Substitutions in an antibody Fv directed at a bacterial PDZ domain-containing protein

The target is a bacterial PDZ domain-containing protein, and the sequence used here may be only one domain of it. Its modelled binding site is built from strands, their adjoining loops and part of a helix, and it mixes several arginines with nonpolar side chains and an exposed aspartate.

Target sequence: MRTRLMTLLMLLPLPAVAGGGSASSLQWQQGEARLALHSTEGQIQVEAARPEGRFGVRRGDRILRVDDTPVYQIDHLSRALIDSPAARAYLLLRRERRLVSVAVDVDAWRQALDAPPPPPPPPPPPPPRP

The binder is an antibody Fv with a heavy chain (HC) and a light chain (LC).

Starting design: VH: EVQLVQSGAEVKKPGESLKISCKGSGYTFTEYLIGWVRQMPGKGLEWMGYIVPENNEARYSEKFKVQVTISADKSISTAYLQWSSLKASDTAMYYCARTGVVGIGSPYFDVWGQGTLVTVSS VL: DIVMTQTPLSLSVTPGQPASISCRSSQSVLDYEGNNYLHWYLQKPGQSPQLLIYEASNRFSGVPDRFSGSGSGTDFTLKISRVEAEDVGVYYCMQSLETPYTFGQGTKVEIK

This is the structural model for those sequences.
């Protein structure tokens, strides 16, 4: 059996998930499915969400609340969905300046949010000593 | 000027239906939520629920979930509170209020309607 | 549900004297960012409620600076530094961290 592989990437028949998140960023992909989010200044913005029906959000949406719990960073979003007892959750979105409430599949979101983080970058070299 | 104007006072009998309205003006209606607040005679304020006007999605306090229907018609900037069968215990003042935009701060009611008095008596 | 408890429920104040109203929540109303989802309203006799203070300490536009809010987490205070006749009414705190949004019982402020 070939050893594994690849540490980061994932161009294979994508049995593995390439993803990872922080308080301010999430990138997730599995096959053609993709979710990309970032948070700046307390606003979570959707950069990519494919296919459209899987995540219930669109590029350009801002995610404001999960079941009326406010979310400002990606880890807030992860915590709210991990703690959800239901199969569906409601996201309150800002879409094209309007407020929109969408029901989303909690398991699909957990799958993207629980993906293993990418390996950390190597630490920068120490500065030269005087 | 941002305003919420509610429909006029109602006098009803138990078992009748009722739909009261709250019309917003001076702002973009679909950029905010509309909440409904009950005040029974001589009592405090109770949050009943809110409506997301863009896609007509309502969230309810569990106490009111089966008693009322909250809705909106965004084409006329109007929210509604509706009973299919009134009870004497529905006698109260009902306020609509605009709630603040999430992501700019927490939800708070910055503009209130003038209230609609509903009296239900046999 | 988060229960909001106000004390006192009634307050008689000599004009020009300070007033202080306490609001306590049954659980923290802080979000993950440290924002307090606690707001104060005044309902003057025969009127709709009006917003005074949002997010514990921010005075809403047009509210006189004699009104101030403080506190965090579960324990909040509204202060009026010098009560005036126009301040008569019922004051409510409200949490909006989670639904159902809940109000305190109200504090009736009267002039002696």

Numbering runs sequentially along each chain and follows no antibody convention. Binder residues are marked HC or LC, and unmarked residues belong to the target. In the starting design, the first two HC loops lie along the stretch from Arg97 to Ser101, both chains meet Asp68, and the first LC loop covers Pro70, Tyr72 and His76.

All structures here are computed, and each substitution's effect is inferred from those predictions rather than measured. Each variant is made from the running best and compared with it.

1. HC glycine 103 is changed to proline, and predicted affinity is higher. The glycine, in the third HC loop, only grazes Leu64, whereas the proline rests against Gln43. Nearby, HC Val101 gains contact with Leu64 and HC Pro107 draws back from Arg65. Proline adds nonpolar surface and restricts a backbone that glycine leaves flexible, so it may hold the loop in a shape that suits the target. This variant becomes the running best.

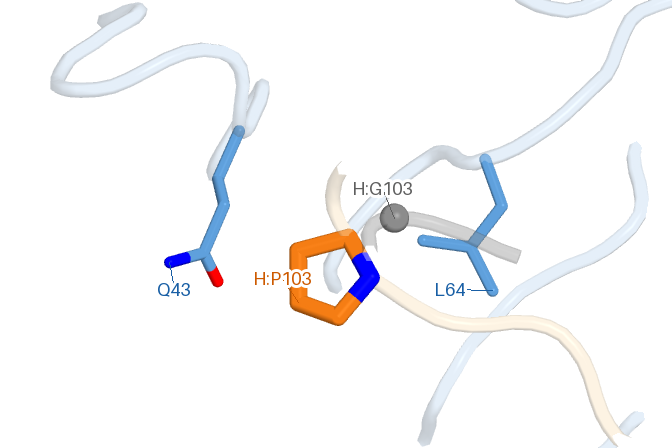
HC glycine 103 to proline beside Gln43 and Leu64, with the old side chain gray, the new one orange and target residues blue. The close-ups each come from a single predicted structure, whose polar contacts are dashed; the discussion ignores those that don't recur across predictions.

2. Changing LC threonine 99 to serine leaves predicted affinity about the same. Either residue at this position in the third LC loop lies against Asp68, so the threonine methyl group appears dispensable. Elsewhere, gains that include a hydrogen bond from LC Glu33 to Gln73 may offset the loss of HC Val101 contacts with Leu64 and Leu92. The running best keeps threonine.

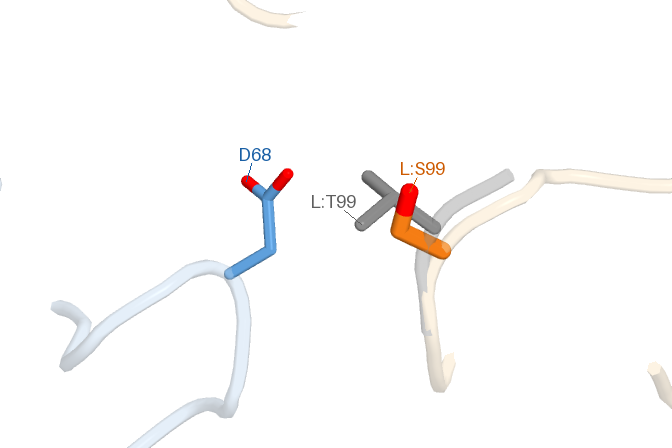
LC threonine 99 to serine, shown with target Asp68.

3. With HC proline 103 changed to leucine, the Fv is predicted to bind more weakly. Leucine touches Gln43 just as proline does, so the contacts do not explain the difference. Since proline outranks both the smaller glycine and the larger leucine, its backbone constraint probably matters more than its bulk. Proline stays.

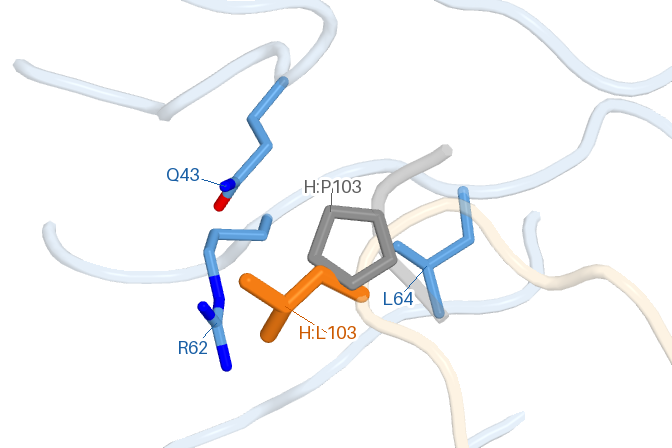
HC proline 103 to leucine, with target Gln43, Arg62 and Leu64.

4. This variant combines HC proline 103 to methionine with HC proline 107 to alanine, and the modelled interface deteriorates sharply. In the running best, HC Pro103 meets Gln43 and HC Pro107 just brushes Arg65, but the variant cannot be placed reliably on the target. Removing two prolines may leave the third HC loop too flexible, although the effect cannot be assigned to either substitution alone. Neither is retained.

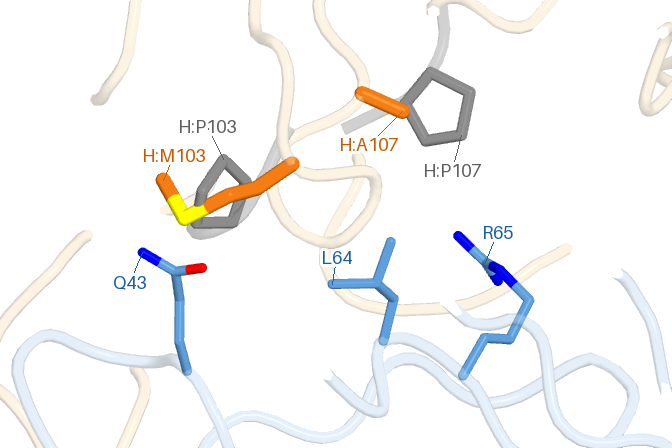
HC proline 103 to methionine and HC proline 107 to alanine, with target Gln43, Leu64 and Arg65.

5. Predicted affinity is lower when HC threonine 30 is changed to aspartate. This residue in the first HC loop keeps its main-chain hydrogen bond with the Leu99 backbone, and the aspartate adds packing and a salt bridge with Arg98. However, HC Glu54 stops packing against that arginine, and Tyr72 loses both its hydrogen bond with LC Asp31 and its contact with LC Glu33. A second carboxylate may compete for Arg98 and shift the Fv, so that a new salt bridge costs more than it provides. Threonine is kept.

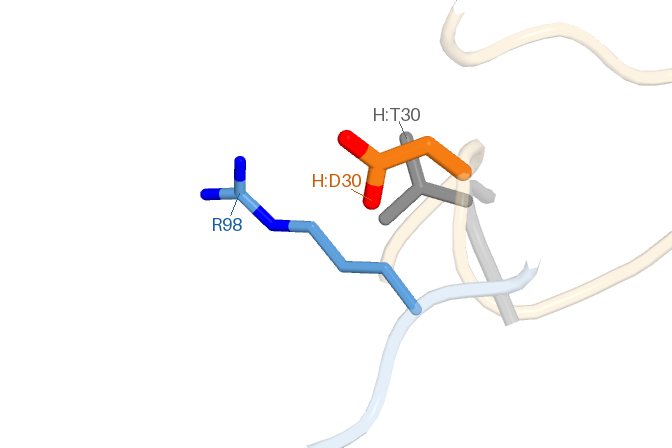
HC threonine 30 to aspartate, next to target Arg98.

6. HC glutamate 54 is changed to methionine, and predicted affinity is far lower. The glutamate, in the second HC loop, lies against Arg98 and Val100 and forms a salt bridge with the arginine. With methionine, no dependable binding arrangement emerges. Methionine has a similar reach but no charge, which suggests that the ion pair helps to position this loop. The running best is unchanged.

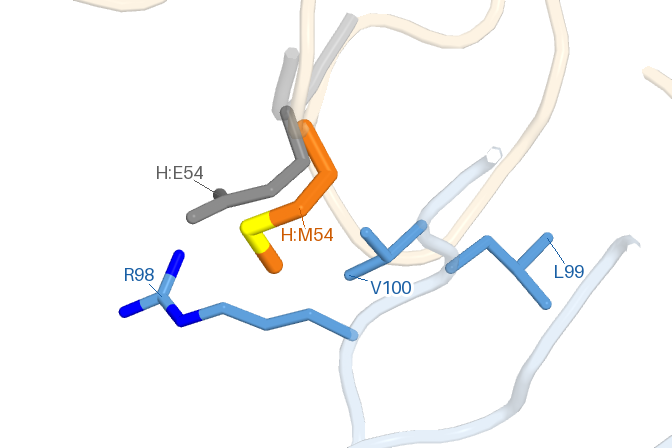
HC glutamate 54 to methionine, overlaid on the earlier design's pose, with target Arg98, Leu99 and Val100.

7. The modelled interface improves when HC glutamate 57 is changed to phenylalanine. The glutamate, also in the second HC loop, touches Ser101 and makes no salt bridge to the target. Phenylalanine keeps that contact and reaches Tyr90, so aromatic packing in place of an unpaired charge is a plausible source of the gain. HC Asn55 shifts its packing from Ser101 to Val100, LC Tyr32 meets Thr69, and the HC Glu31 backbone loses its hydrogen bond to Arg94. The substitution is carried forward.

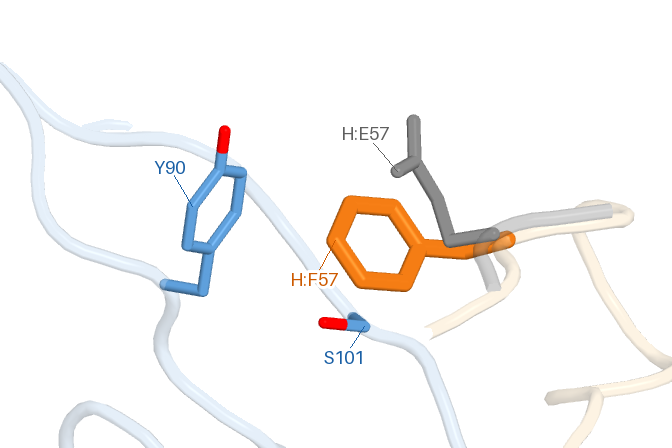
HC glutamate 57 to phenylalanine, with target Tyr90 and Ser101.

8. After HC tyrosine 50 is changed to leucine, the Fv is predicted to bind more weakly. From the base of the second HC loop, the tyrosine lies against Asp68 and hydrogen bonds to it. Leucine is shorter, lacks a hydroxyl group and makes no lasting contact with the target. The hydrogen bond between LC Tyr101 and Arg65 also disappears. These lost polar interactions probably account for the decline, and tyrosine remains.

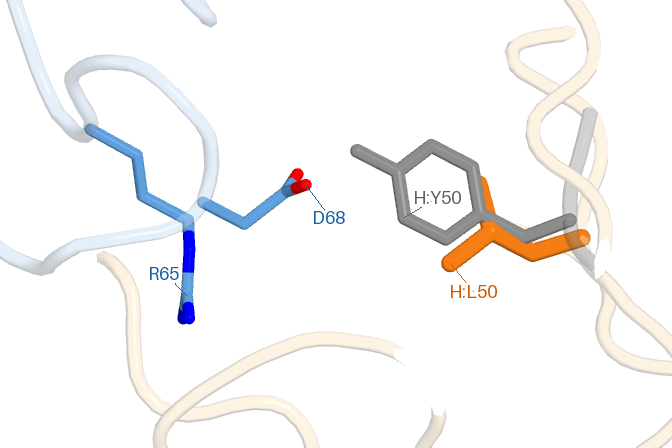
HC tyrosine 50 to leucine, with target Arg65 and Asp68.

9. LC asparagine 35 to leucine is paired with LC glutamate 98 to lysine, and predicted affinity is higher. The asparagine, in the first LC loop, only skims Tyr72, and the leucine has no consistent target contact. In the third LC loop, neither the glutamate nor the lysine has one. The HC Glu31 backbone regains its hydrogen bond to Arg94, while LC Tyr32 leaves Thr69. Direct contacts offer no clear explanation, and neither substitution can be credited alone. Both enter the running best.

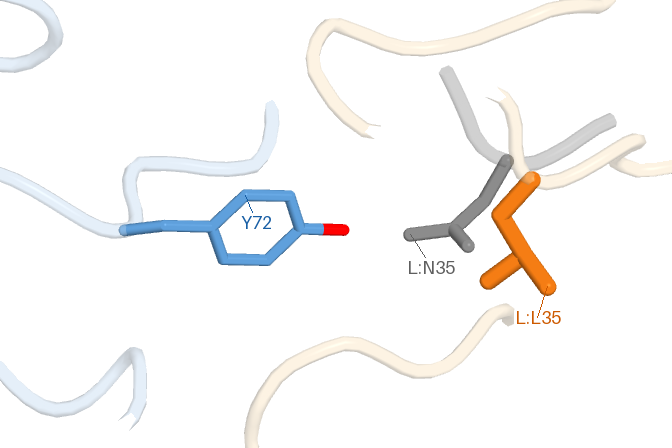
LC asparagine 35 to leucine, near target Tyr72.

10. LC aspartate 31 is changed to leucine, and the modelled interface holds about level. The aspartate, in the first LC loop, touches and hydrogen bonds to Tyr72, whereas leucine settles against Pro70. Neighbouring LC Tyr32 gains packing with Pro70 and a hydrogen bond to its backbone, while LC Glu33 parts from Tyr72 and HC Pro107 from Arg65. The loop seems to trade one set of interactions for another of similar value. The running best keeps aspartate.

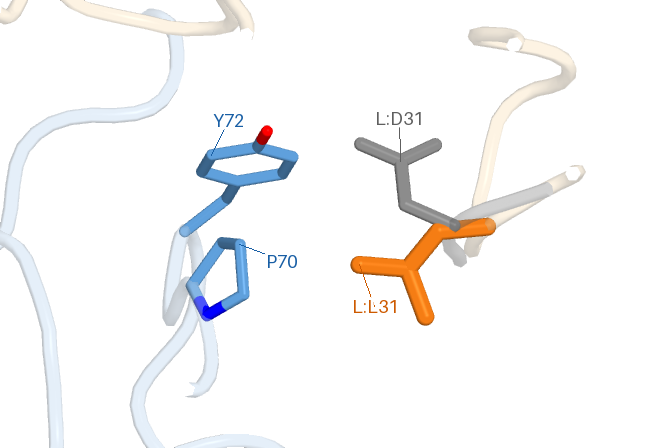
LC aspartate 31 to leucine, with target Pro70 and Tyr72.

11. Predicted affinity is essentially unchanged when HC glutamate 54 is changed to aspartate. Though one methylene group shorter, aspartate preserves the packing with Arg98 and Val100 and the salt bridge to Arg98. Set beside the methionine variant, this suggests that negative charge matters more here than exact length. Glutamate stays in place.

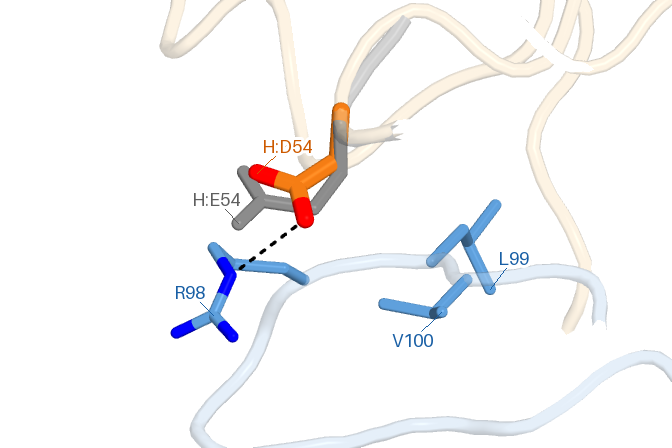
HC glutamate 54 to aspartate, with target Arg98, Leu99 and Val100.

12. With HC glutamate 31 changed to aspartate, the modelled interface deteriorates. The glutamate, in the first HC loop, lies along Arg97 and forms a salt bridge with it, while its backbone hydrogen bonds to Arg94. Aspartate makes only glancing contact with Arg94 and Leu99, and adjacent HC Thr30 loses its hold on Arg98 and the Leu99 backbone. New contacts elsewhere, including HC Phe57 with Val102, apparently fail to compensate. Unlike HC position 54, this position seems to need the longer reach of glutamate, which is retained.

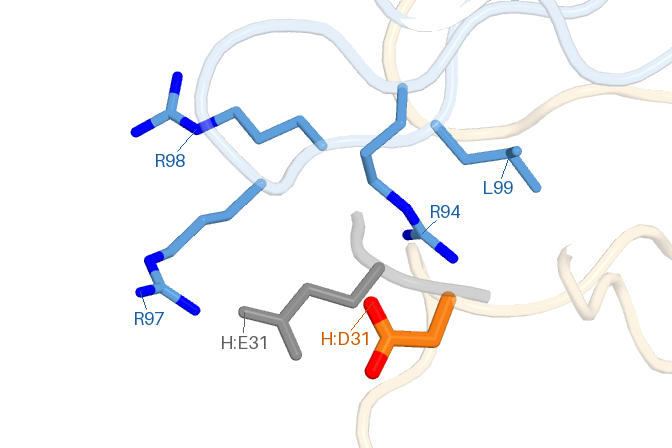
HC glutamate 31 to aspartate, with target Arg94, Arg97, Arg98 and Leu99.

13. HC valine 52 is changed to asparagine, and the Fv is predicted to bind more weakly. The valine, in the second HC loop, nestles against Leu99 and Val100. Asparagine instead hydrogen bonds to the Leu99 backbone and to Ser101, which it also touches. Meanwhile, HC Thr30 loses its interactions with Arg98 and Leu99, and HC Glu31 its hydrogen bond to Arg94. An amide must shed water to form interface hydrogen bonds, so these may not repay the lost nonpolar packing and the disturbance of the neighbouring loop. Valine is kept.

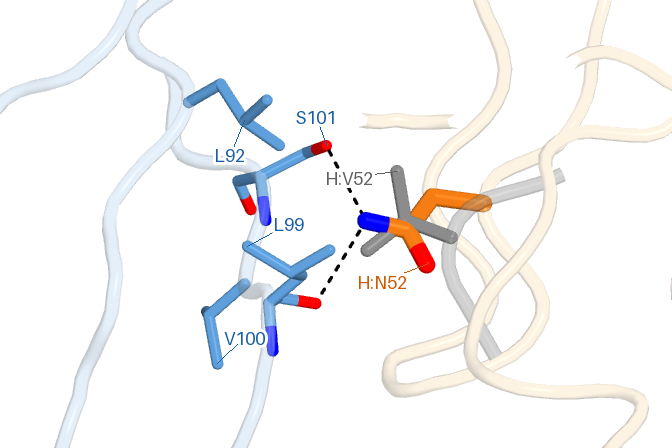
HC valine 52 to asparagine, with target Leu92, Leu99, Val100 and Ser101.

14. Combining HC valine 102 to serine with LC threonine 99 to serine makes little difference to predicted affinity. The valine, in the third HC loop, has no persistent target contact, and its replacement scarcely reaches Leu64. LC Ser99 stays against Asp68 and adds a hydrogen bond to it, and the LC Ser96 backbone gains one to Arg65. However, HC Arg59 exchanges its salt bridge with Asp68 for simple packing against Asp67 and Asp68. The gains and losses may cancel, and neither substitution is adopted.

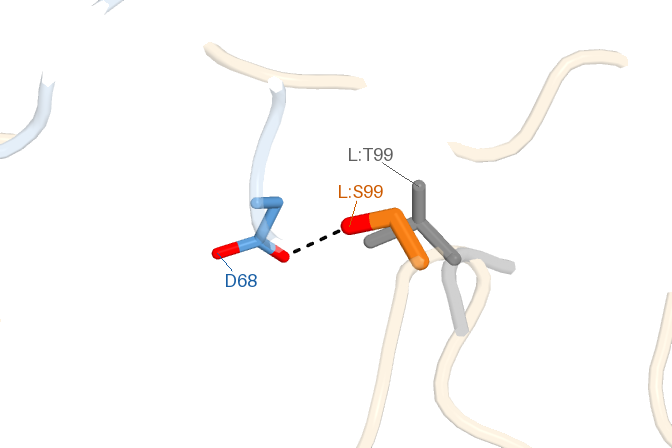
LC threonine 99 to serine, beside target Asp68.

The overall best is variant 9, which carries HC glycine 103 to proline, HC glutamate 57 to phenylalanine, LC asparagine 35 to leucine and LC glutamate 98 to lysine. Its predicted affinity is far higher than that of the starting design, and its interface is modelled with confidence.

Final design: VH: EVQLVQSGAEVKKPGESLKISCKGSGYTFTEYLIGWVRQMPGKGLEWMGYIVPENNFARYSEKFKVQVTISADKSISTAYLQWSSLKASDTAMYYCARTGVVPIGSPYFDVWGQGTLVTVSS VL: DIVMTQTPLSLSVTPGQPASISCRSSQSVLDYEGLNYLHWYLQKPGQSPQLLIYEASNRFSGVPDRFSGSGSGTDFTLKISRVEAEDVGVYYCMQSLKTPYTFGQGTKVEIK

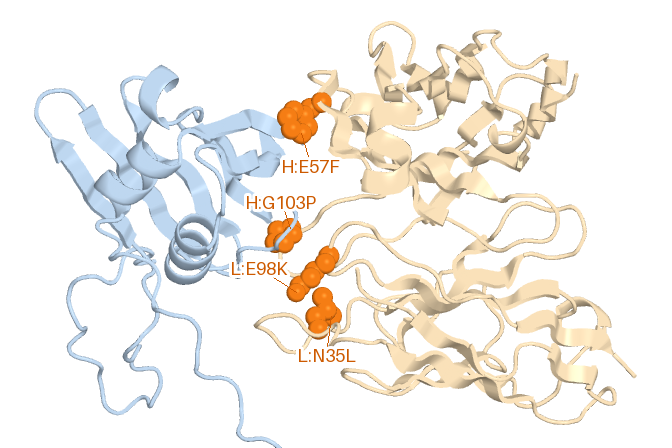
The whole final complex, with the target pale blue, the binder pale orange and side chains that differ from the start as orange spheres.

Against this target, the predictions favor a binder that matches both the charges and the nonpolar surface from Arg97 to Ser101. That means glutamate at HC 31 to reach Arg97, either acidic residue at HC 54 for Arg98, and a compact nonpolar side chain at HC 52 against Leu99 and Val100. They also favor phenylalanine at HC 57 beside Tyr90, tyrosine at HC 50 to hydrogen bond with Asp68, and proline at HC 103 near Gln43. The LC positions tested appear more tolerant: LC 31 accepts leucine, LC 99 accepts serine, and LC Leu35 and LC Lys98 are favored together, with their separate roles unknown. The predictions argue against removing the charge at HC 54, shortening HC Glu31, adding an acid at HC 30, placing leucine at HC 50, replacing HC Pro103, or trading the nonpolar packing at HC 52 for hydrogen bonds.